# Shaping a nanobody against a Helicobacter aldolase-family protein

The target is a dihydroneopterin aldolase/epimerase domain-containing protein from Helicobacter. Its site combines helices and loops, mixing charged and hydrophobic side chains.

Target sequence: MSNLTLNNSKQDSAHCVLESKPYTICLEDFILEVIIGILPSEREKAQKILINAEFIWNPKIQAQCEDSMNLDKREDFLDYRDLREFIKESFARQFGLLEEAQSYFYREIPLRFPQIKEFWIKITKLEIFEDCKVSIKINYQK

Starting nanobody, 113 residues: DVQLVESGGGLVQPGGSLRLSCAASESLSRFNNMAWYRQGPGEQRELVAVIIFNGDTNYADSVKGRFTISRDNAKNMVYLLMSNLRPEDTAVYYCNRNSPTPWGQGTQVTVSS

Modelled complex:
């Protein structure tokens, strides 16, 4: 499904605003060692968690139609490094329940990253049980 | 790494105004999301406002309608105009690219009668 829209001025040289198709930034298999959980052992020792997430956004690219290949004129982008680092540093808060972390992300990510329209984050405790893993997933839509 | 230098803080009475400035050592066009944060005594650092390169902004609920973030890409500056200041706005204010480049020294804002 194409969502590309072009605006041209008929009086001037081609000047257009492109709202491209939605892009998804995927954070795949992001492993962290963090303090999380309500058990006394969890408060004392970091555990491995696995984070998977997708962030959906639409860049608004202003370019003259004849000048579309100039990357230095790209004005609207979303830096995946900032998303990764925000998620990583948020765990310094040493959340209790996984739901607390997800509630924090549900509130803060749309505030901090105005470009994002939709996202989901799945946080998995890798070491809580010998025979299964436990995760909490949250979905956000503007 | 970019260096960010905050200035413009000070002592102000409740209801007053201040404008904070953030000078960047590199072109701001390389950092789409720029933000102001603050940290009150004994508190964690919290987001105050964000501005992206196209001018879109978001604000924390506690400051909406009172604070305005802006940027001047030609001067490599980000600003925070604070109006109708309240004692709970007392904090060290920091500018950053919305996630962790090294934090600067910040600028102290104290709202007290």
């Amino acid at each position: 499904m194409s969502n590309l829209t072009l605006n041209n001025s008929k009086q001037d040289s081609a000047h257009c605003v492109l709202e491209s198709k939605p892009y998804t930034i995927c954070l795949e298999d992001f492993i962290l060692e963090v303090i999380i959980g309500i058990l006394p052992s969890e408060r004392e020792k970091a555990q491995k968690i696995l984070i998977n997430a997708e962030f959906i956004w639409n860049p608004k690219i202003q370019a003259q139609c004849e000048d579309s290949m100039n990357l230095d004129k790209r004005e609207d982008f979303l830096d995946y490094r900032d998303l990764r680092e925000f998620i990583k540093e948020s765990f310094a808060r040493q959340f209790g329940l996984l739901e607390e972390a997800q509630s924090y992300f549900y509130r803060e990510i749309p505030l901090r990253f105005p470009q994002i329209k939709e996202f989901w984050i799945k946080i998995t405790k890798l070491e809580i049980f010998e025979d299964c893993k436990v995760s909490i997933k949250i979905n956000y839509q503007k | 790494d970019v260096q960010l230098v905050e200035s413009g803080g000070g002592l102000v009475q409740p209801g007053g105004s201040l404008r904070l400035s953030c000078a960047a050592s590199e072109s701001l066009s390389r950092f789409n999301n720029m933000a102001w944060y603050r940290q009150g005594p004994g508190e964690q650092r919290e987001l105050v406002a964000v501005i992206i390169f196209n001018g879109d902004t978001n604000y924390a609920d506690s400051v909406k309608g009172r604070f305005t973030i802006s940027r001047d890409n030609a001067k490599n500056m980000v600003y925070l105009l604070m109006s109708n200041l309240r004692p709970e706005d007392t904090a060290v204010y920091y500018c950053n690219r919305n996630s962790p480049t090294p934090w600067g020294q910040g600028t102290q804002v104290t709202v007290s009668s």

One side of the site is an acid-rich loop and helix, from target Arg74 to Arg93. The other is a more hydrophobic stretch, Pro110 to Gln115. Numbering is sequential along each chain and follows no antibody scheme.

All structures and binding effects here are computed predictions, not experimental findings. Each variant is built on and compared with the parent, the best design so far.

## 1. p.Arg30His/p.Pro100Asp

Does p.Arg30His/p.Pro100Asp sacrifice binding strength? No, predicted strength is about the same, and the parent stays. In CDR1, either residue at binder position 30 only grazes target Phe77. In CDR3, Pro100 rests against target Glu85, whereas aspartate puts a like charge beside it, apparently at little net cost.

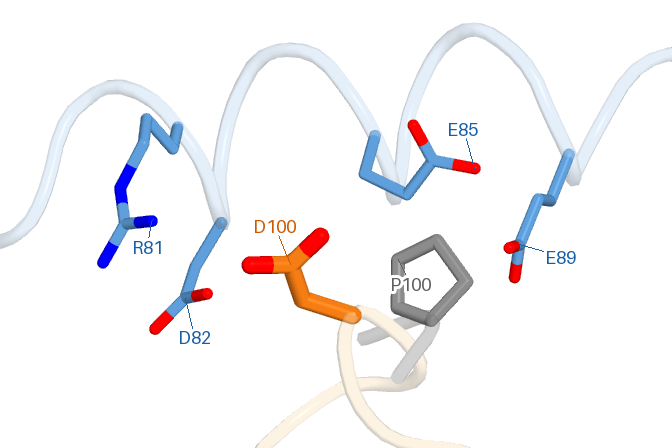
The p.Pro100Asp change, with the old side chain gray, the new one orange, and target Arg81, Asp82, Glu85 and Glu89 blue. In every panel, a dashed line is a polar contact in that particular model; the text goes by what most predictions agree on, which may be fewer bonds.

## 2. p.Asn98Ile

If p.Asn98Ile were made, would binding suffer? No, it is predicted to improve, and this variant becomes the parent. The CDR3 residue trades a hydrogen bond to the target's Arg112 backbone for packing against Arg112 and Phe113. A hydrophobic side chain plausibly suits that arginine's stalk and the aromatic ring, outweighing the loss of binder Arg97's salt bridge to target Asp79.

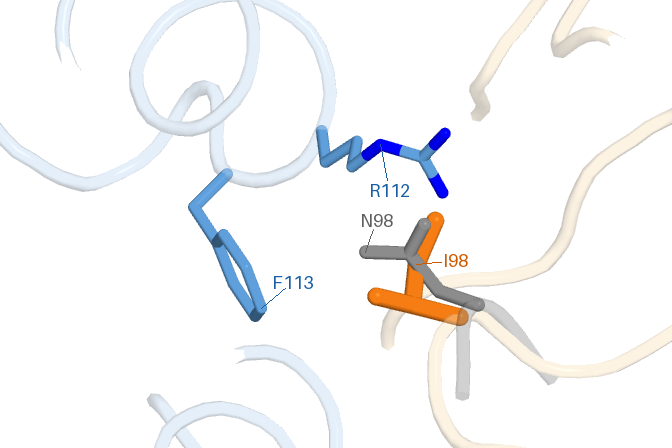
The p.Asn98Ile change beside target Arg112 and Phe113.

## 3. p.Pro100Ser

Does the p.Pro100Ser variant bind less or more avidly than the parent? About equally, by prediction, so it is not kept. Proline lies against target Glu85 and Glu89, while serine touches and hydrogen-bonds to Glu89. Those bonds may do little more than replace bonds to water.

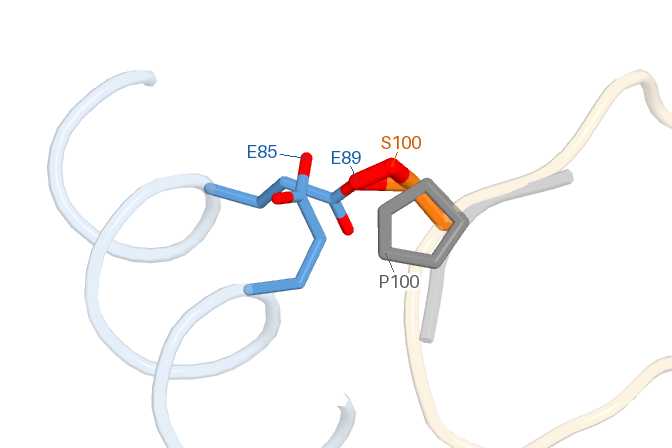
The p.Pro100Ser change beside target Glu85 and Glu89.

## 4. p.Asn32Tyr/p.Asn33Lys

How does p.Asn32Tyr/p.Asn33Lys stack up against the parent? Far behind it in predicted binding. The parent's CDR1 asparagines span the site: Asn32 hydrogen-bonds to the target's Phe77 backbone, and Asn33 to its Arg112 backbone and Gln115. The variant sits differently, with Tyr32 finding no lasting partner and Lys33 pairing with target Asp79 and Asp82. Salt bridges seem poor compensation, though neither change can be blamed alone.

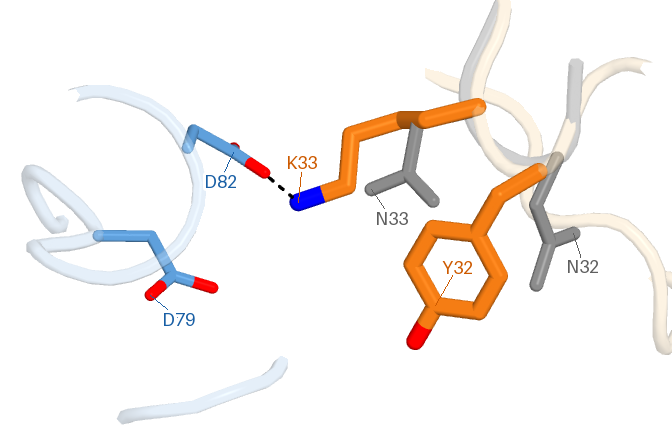
The p.Asn32Tyr/p.Asn33Lys changes near target Asp79 and Asp82, with the parent overlaid on the new pose.

## 5. p.Ser29Arg/p.Asn33Val

What does p.Ser29Arg/p.Asn33Val do to the interaction? It greatly loosens the modelled interaction. In CDR1, Arg29 leans on target Asp72, which serine only brushes, but Val33 cannot make asparagine's hydrogen bonds to target Arg112 and Gln115. Their loss is a likely cause, although the bulky arginine may contribute.

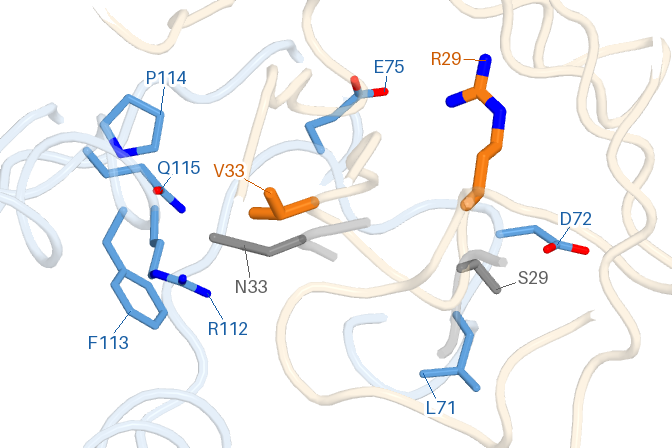
The p.Ser29Arg/p.Asn33Val changes among target residues including Asp72, Arg112 and Gln115.

## 6. p.Asn58Trp

Is p.Asn58Trp expected to keep, gain or lose binding? It is expected to lose a great deal. In CDR2, Asn58 hydrogen-bonds to the backbone of target Pro110 and Leu111 and nestles against Leu111 and Pro114. Tryptophan instead meets target Arg74, Asp76 and Phe77 in a different pose, suggesting that the original niche cannot hold it.

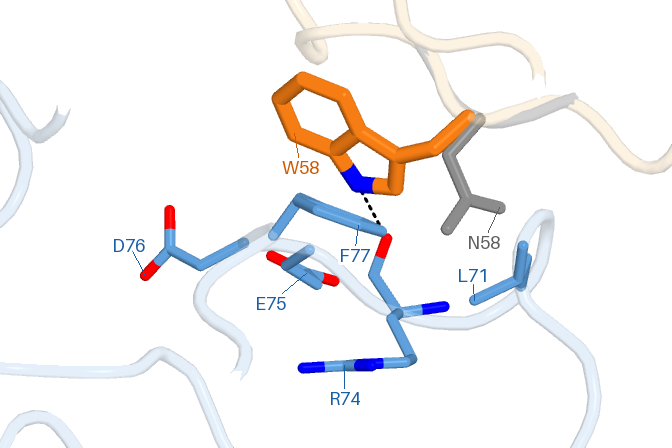
The p.Asn58Trp change near target Arg74, Asp76 and Phe77, with the parent overlaid on the new pose.

## 7. p.Ser29Ala

Does p.Ser29Ala sacrifice binding strength? No, computed strength is preserved, and the parent remains. Serine skims target Asp72 and Phe77, and alanine skims only Phe77, so the hydroxyl appears dispensable.

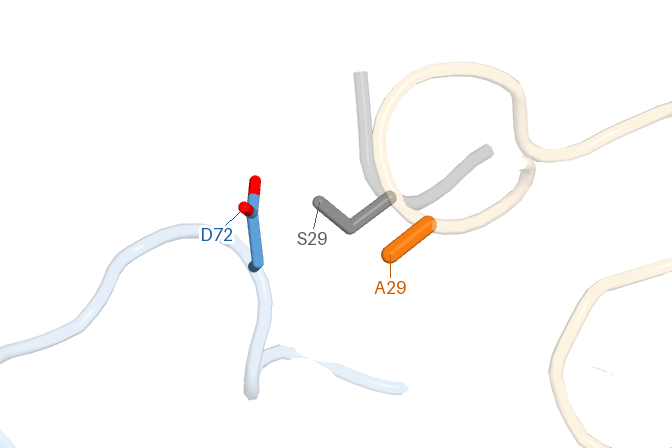
The p.Ser29Ala change beside target Asp72.

## 8. p.Asn32Asp

Would binding suffer with p.Asn32Asp? Yes, it is predicted to suffer. Aspartate gives up asparagine's contacts with target Phe77 for a salt bridge to Arg112. The pose shifts, and binder Asn33 loses its bond to target Gln115. Since the two side chains are nearly the same size, the new charge or the missing hydrogen-bond donor is probably responsible.

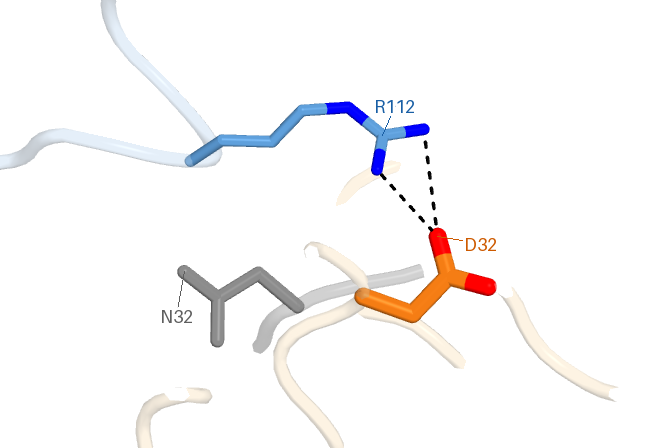
The p.Asn32Asp change beside target Arg112, with the parent overlaid on the new pose.

## 9. p.Tyr59Arg

Can you tell whether p.Tyr59Arg binds less or more avidly? About equally, in the prediction, so the parent stands. Tyrosine and arginine alike scarcely reach target Leu111 from this CDR2 position, which probably explains the indifference.

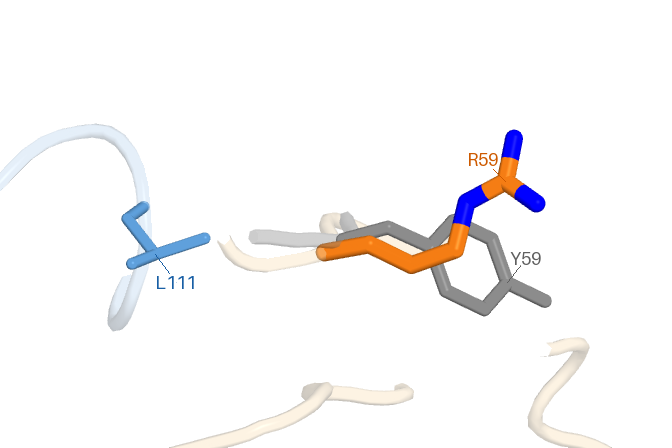
The p.Tyr59Arg change beside target Leu111.

## 10. p.Asn58Phe

How does p.Asn58Phe compare with the parent on binding? It is predicted to fall far behind. No reliable pose emerges, so its contacts cannot be described. Like tryptophan, phenylalanine replaces a compact amide with a large ring, and presumably cannot reproduce the bonds to the target's Pro110 and Leu111 backbone.

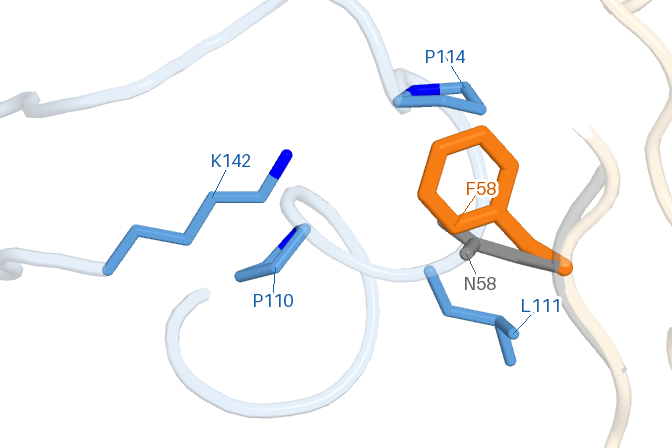
The p.Asn58Phe variant laid onto the parent's pose, near target Pro110, Leu111 and Pro114.

## 11. p.Ser29Tyr

What would you say p.Ser29Tyr does to the interaction? It loosens the predicted interaction. Serine's faint contacts with target Asp72 and Phe77 vanish, and tyrosine makes no stable ones. So small a loss hardly explains the result; the ring's bulk may disturb CDR1.

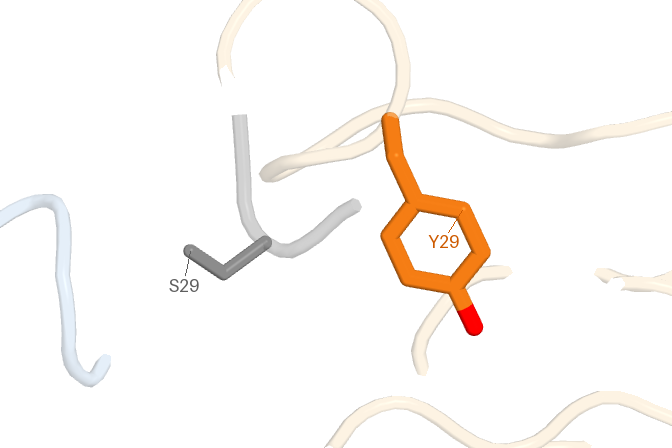
The p.Ser29Tyr change, with the parent overlaid on the new pose and no target residue near enough to draw.

## 12. p.Arg97Gly/p.Ser99Met

Should we expect p.Arg97Gly/p.Ser99Met to keep, gain or lose binding? A loss is predicted. Both parent CDR3 residues hold target Asp82, Arg97 by a salt bridge and Ser99 by hydrogen bonds. Glycine drops the bridge, while methionine lies against target Arg81 and Asp82 and bonds only through its backbone. A weaker polar hold or a floppier loop could be responsible, but the changes are not separated.

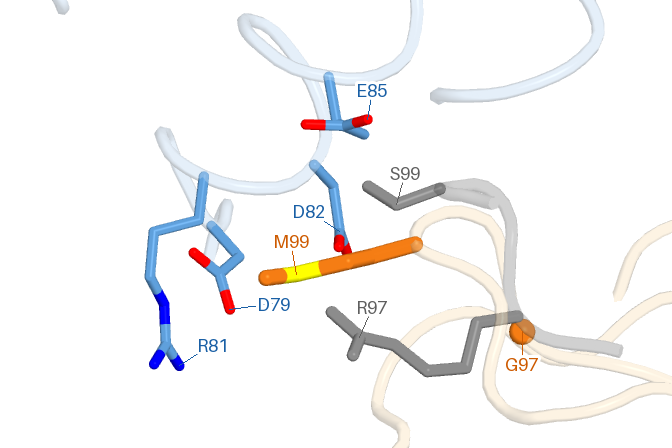
The p.Arg97Gly/p.Ser99Met changes near target Asp79, Arg81, Asp82 and Glu85.

## 13. p.Ser29Asn/p.Ile52Val

Does p.Ser29Asn/p.Ile52Val cost binding strength? No, modelled strength holds, though neither change is carried forward. Binder Asn29 has no persistent target contact, and Val52 in CDR2 keeps isoleucine's packing against target Pro114 and Gln115. The smaller hydrophobe seems sufficient, even though binder Asn58 loses its hydrogen bond to target Leu111.

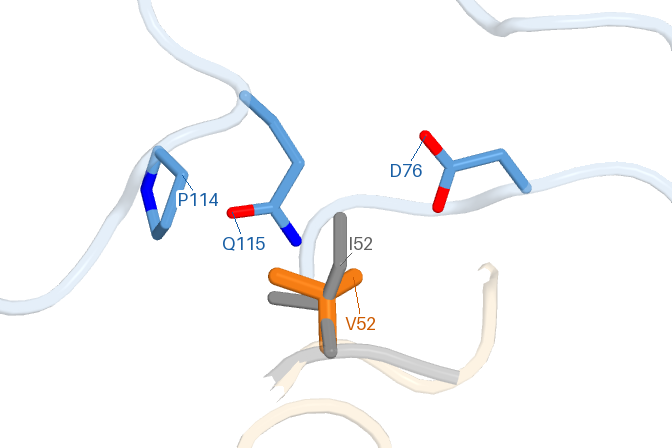
The p.Ile52Val change near target Asp76, Pro114 and Gln115.

## 14. p.Pro100Phe

If p.Pro100Phe were made, would binding suffer? No, it is predicted to hold steady, leaving the parent in place. The ring meets target Arg81 and Glu85, where proline meets Glu85 and Glu89. Binder Ser99 gains contact with target Phe86 but loses packing and a hydrogen bond at Asp82, so the effects may cancel.

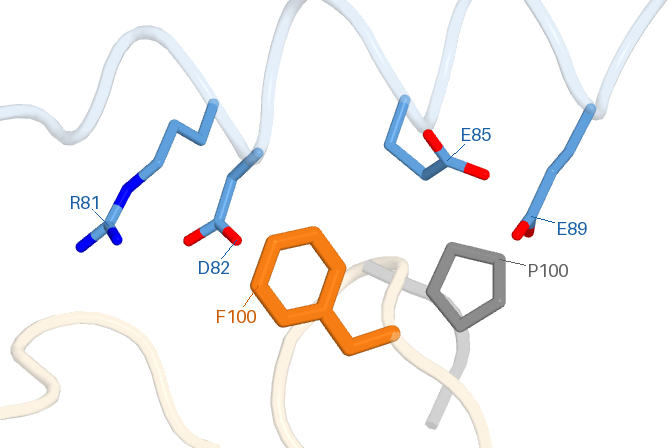
The p.Pro100Phe change near target Arg81, Asp82, Glu85 and Glu89.

## 15. p.Asn54Ser/p.Ser99Ala

Does p.Asn54Ser/p.Ser99Ala bind less or more avidly? More avidly, by prediction, and both changes join Ile98 in the new parent. In CDR2, Asn54 hardly reaches the target, whereas Ser54 touches target Asp76 and hydrogen-bonds to it through backbone and side chain. Ala99 loses serine's hydroxyl but has a backbone bond to target Asp82 and fits against Asp82 and Glu85. Smaller residues may allow closer seating; either change could supply the gain.

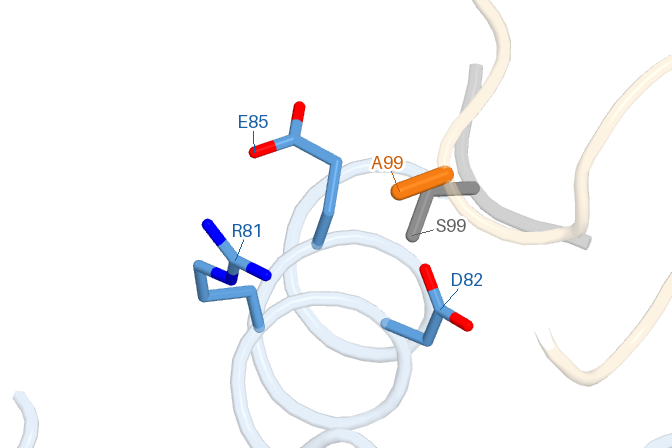
The p.Ser99Ala change near target Arg81, Asp82 and Glu85.

## 16. p.Tyr59Ala

How does p.Tyr59Ala stack up against the parent? Roughly level in computed binding, so it is not adopted. Alanine, like tyrosine, only grazes target Leu111, suggesting again that the ring contributes little.

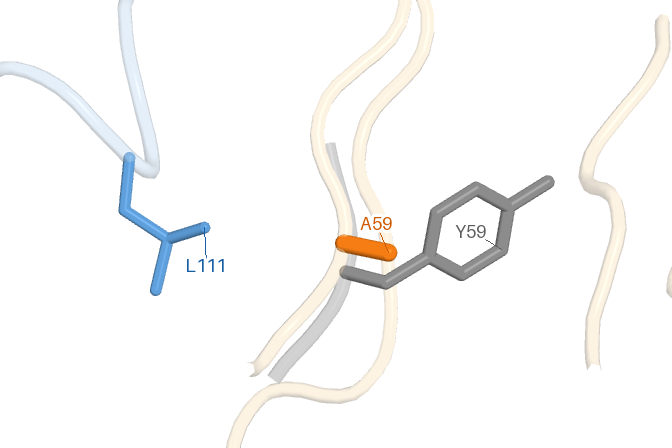
The p.Tyr59Ala change beside target Leu111.

## 17. p.Ser29Ile

What does p.Ser29Ile do to the interaction? It loosens it sharply in the model. Serine just brushes target Asp72 and Arg74, and isoleucine makes no lasting contact. Further along CDR1, however, Asn32 loses its hold on target Phe77, and Asn33 its bond to the target's Arg112 backbone. The branched hydrophobe may distort the loop that positions them.

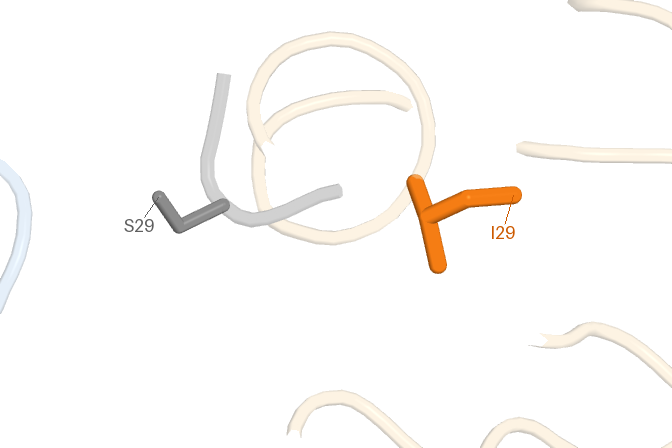
The p.Ser29Ile change, with the parent overlaid on the new pose and no target residue near enough to draw.

## 18. p.Pro100Arg

Is p.Pro100Arg likely to keep, gain or lose binding? It is predicted to gain, and the change is kept. In this parent, proline touches target Glu89. Arginine instead lies along target Arg81 and Asp82 and forms a salt bridge with Asp82, while binder Ala99 trades packing at Asp82 for Phe86. Aspartate, serine and phenylalanine bring no gain in earlier parents, so a long, positive side chain may be what counts, despite Arg81's like charge.

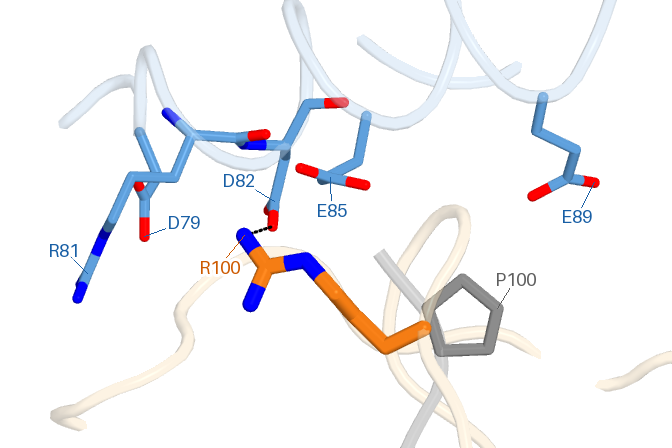
The p.Pro100Arg change near target Asp79, Arg81, Asp82, Glu85 and Glu89.

## What this target wants

The best design carries p.Asn54Ser/p.Asn98Ile/p.Ser99Ala/p.Pro100Arg. It is predicted to bind far better than the start, with a confidently modelled interface.

Final sequence: DVQLVESGGGLVQPGGSLRLSCAASESLSRFNNMAWYRQGPGEQRELVAVIIFSGDTNYADSVKGRFTISRDNAKNMVYLLMSNLRPEDTAVYYCNRIARTPWGQGTQVTVSS

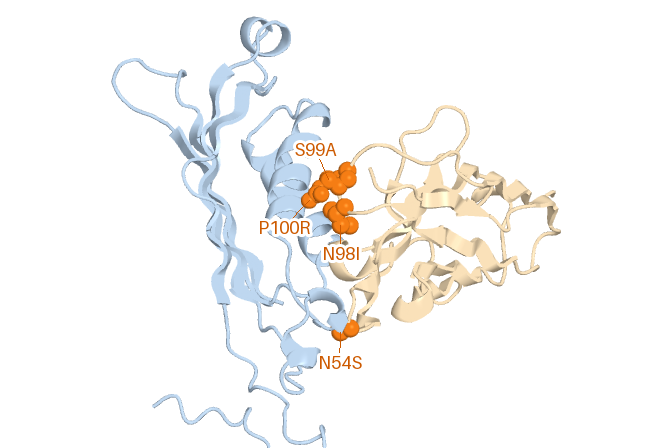
The final complex, with the target pale blue, the binder pale orange, and side chains that differ from the start as orange spheres.

The predictions favor asparagines at binder positions 32, 33 and 58, where compact amides bond to the target's backbone. Around them, binder Leu47, Val50 and Ile52 cover the target's Leu111 to Gln115 stretch, with valine tolerated at 52, and Phe53 rests on target Arg74 and Glu75.

In CDR3, they favor hydrophobic isoleucine at 98, against target Arg112 and Phe113, and arginine at 100, paired with target Asp82. The binder's small Ser54 and Ala99 are favored as a pair, although Ser54's bonds are not among the final model's main contacts.

Binder position 59 is permissive, while 29 tolerates serine, alanine or asparagine but not tyrosine or isoleucine. The predictions also discourage aromatic rings at 58, aspartate at 32, and glycine at 97 combined with methionine at 99. A new salt bridge looks worthwhile here only when the asparagines keep their hold on the target's backbone.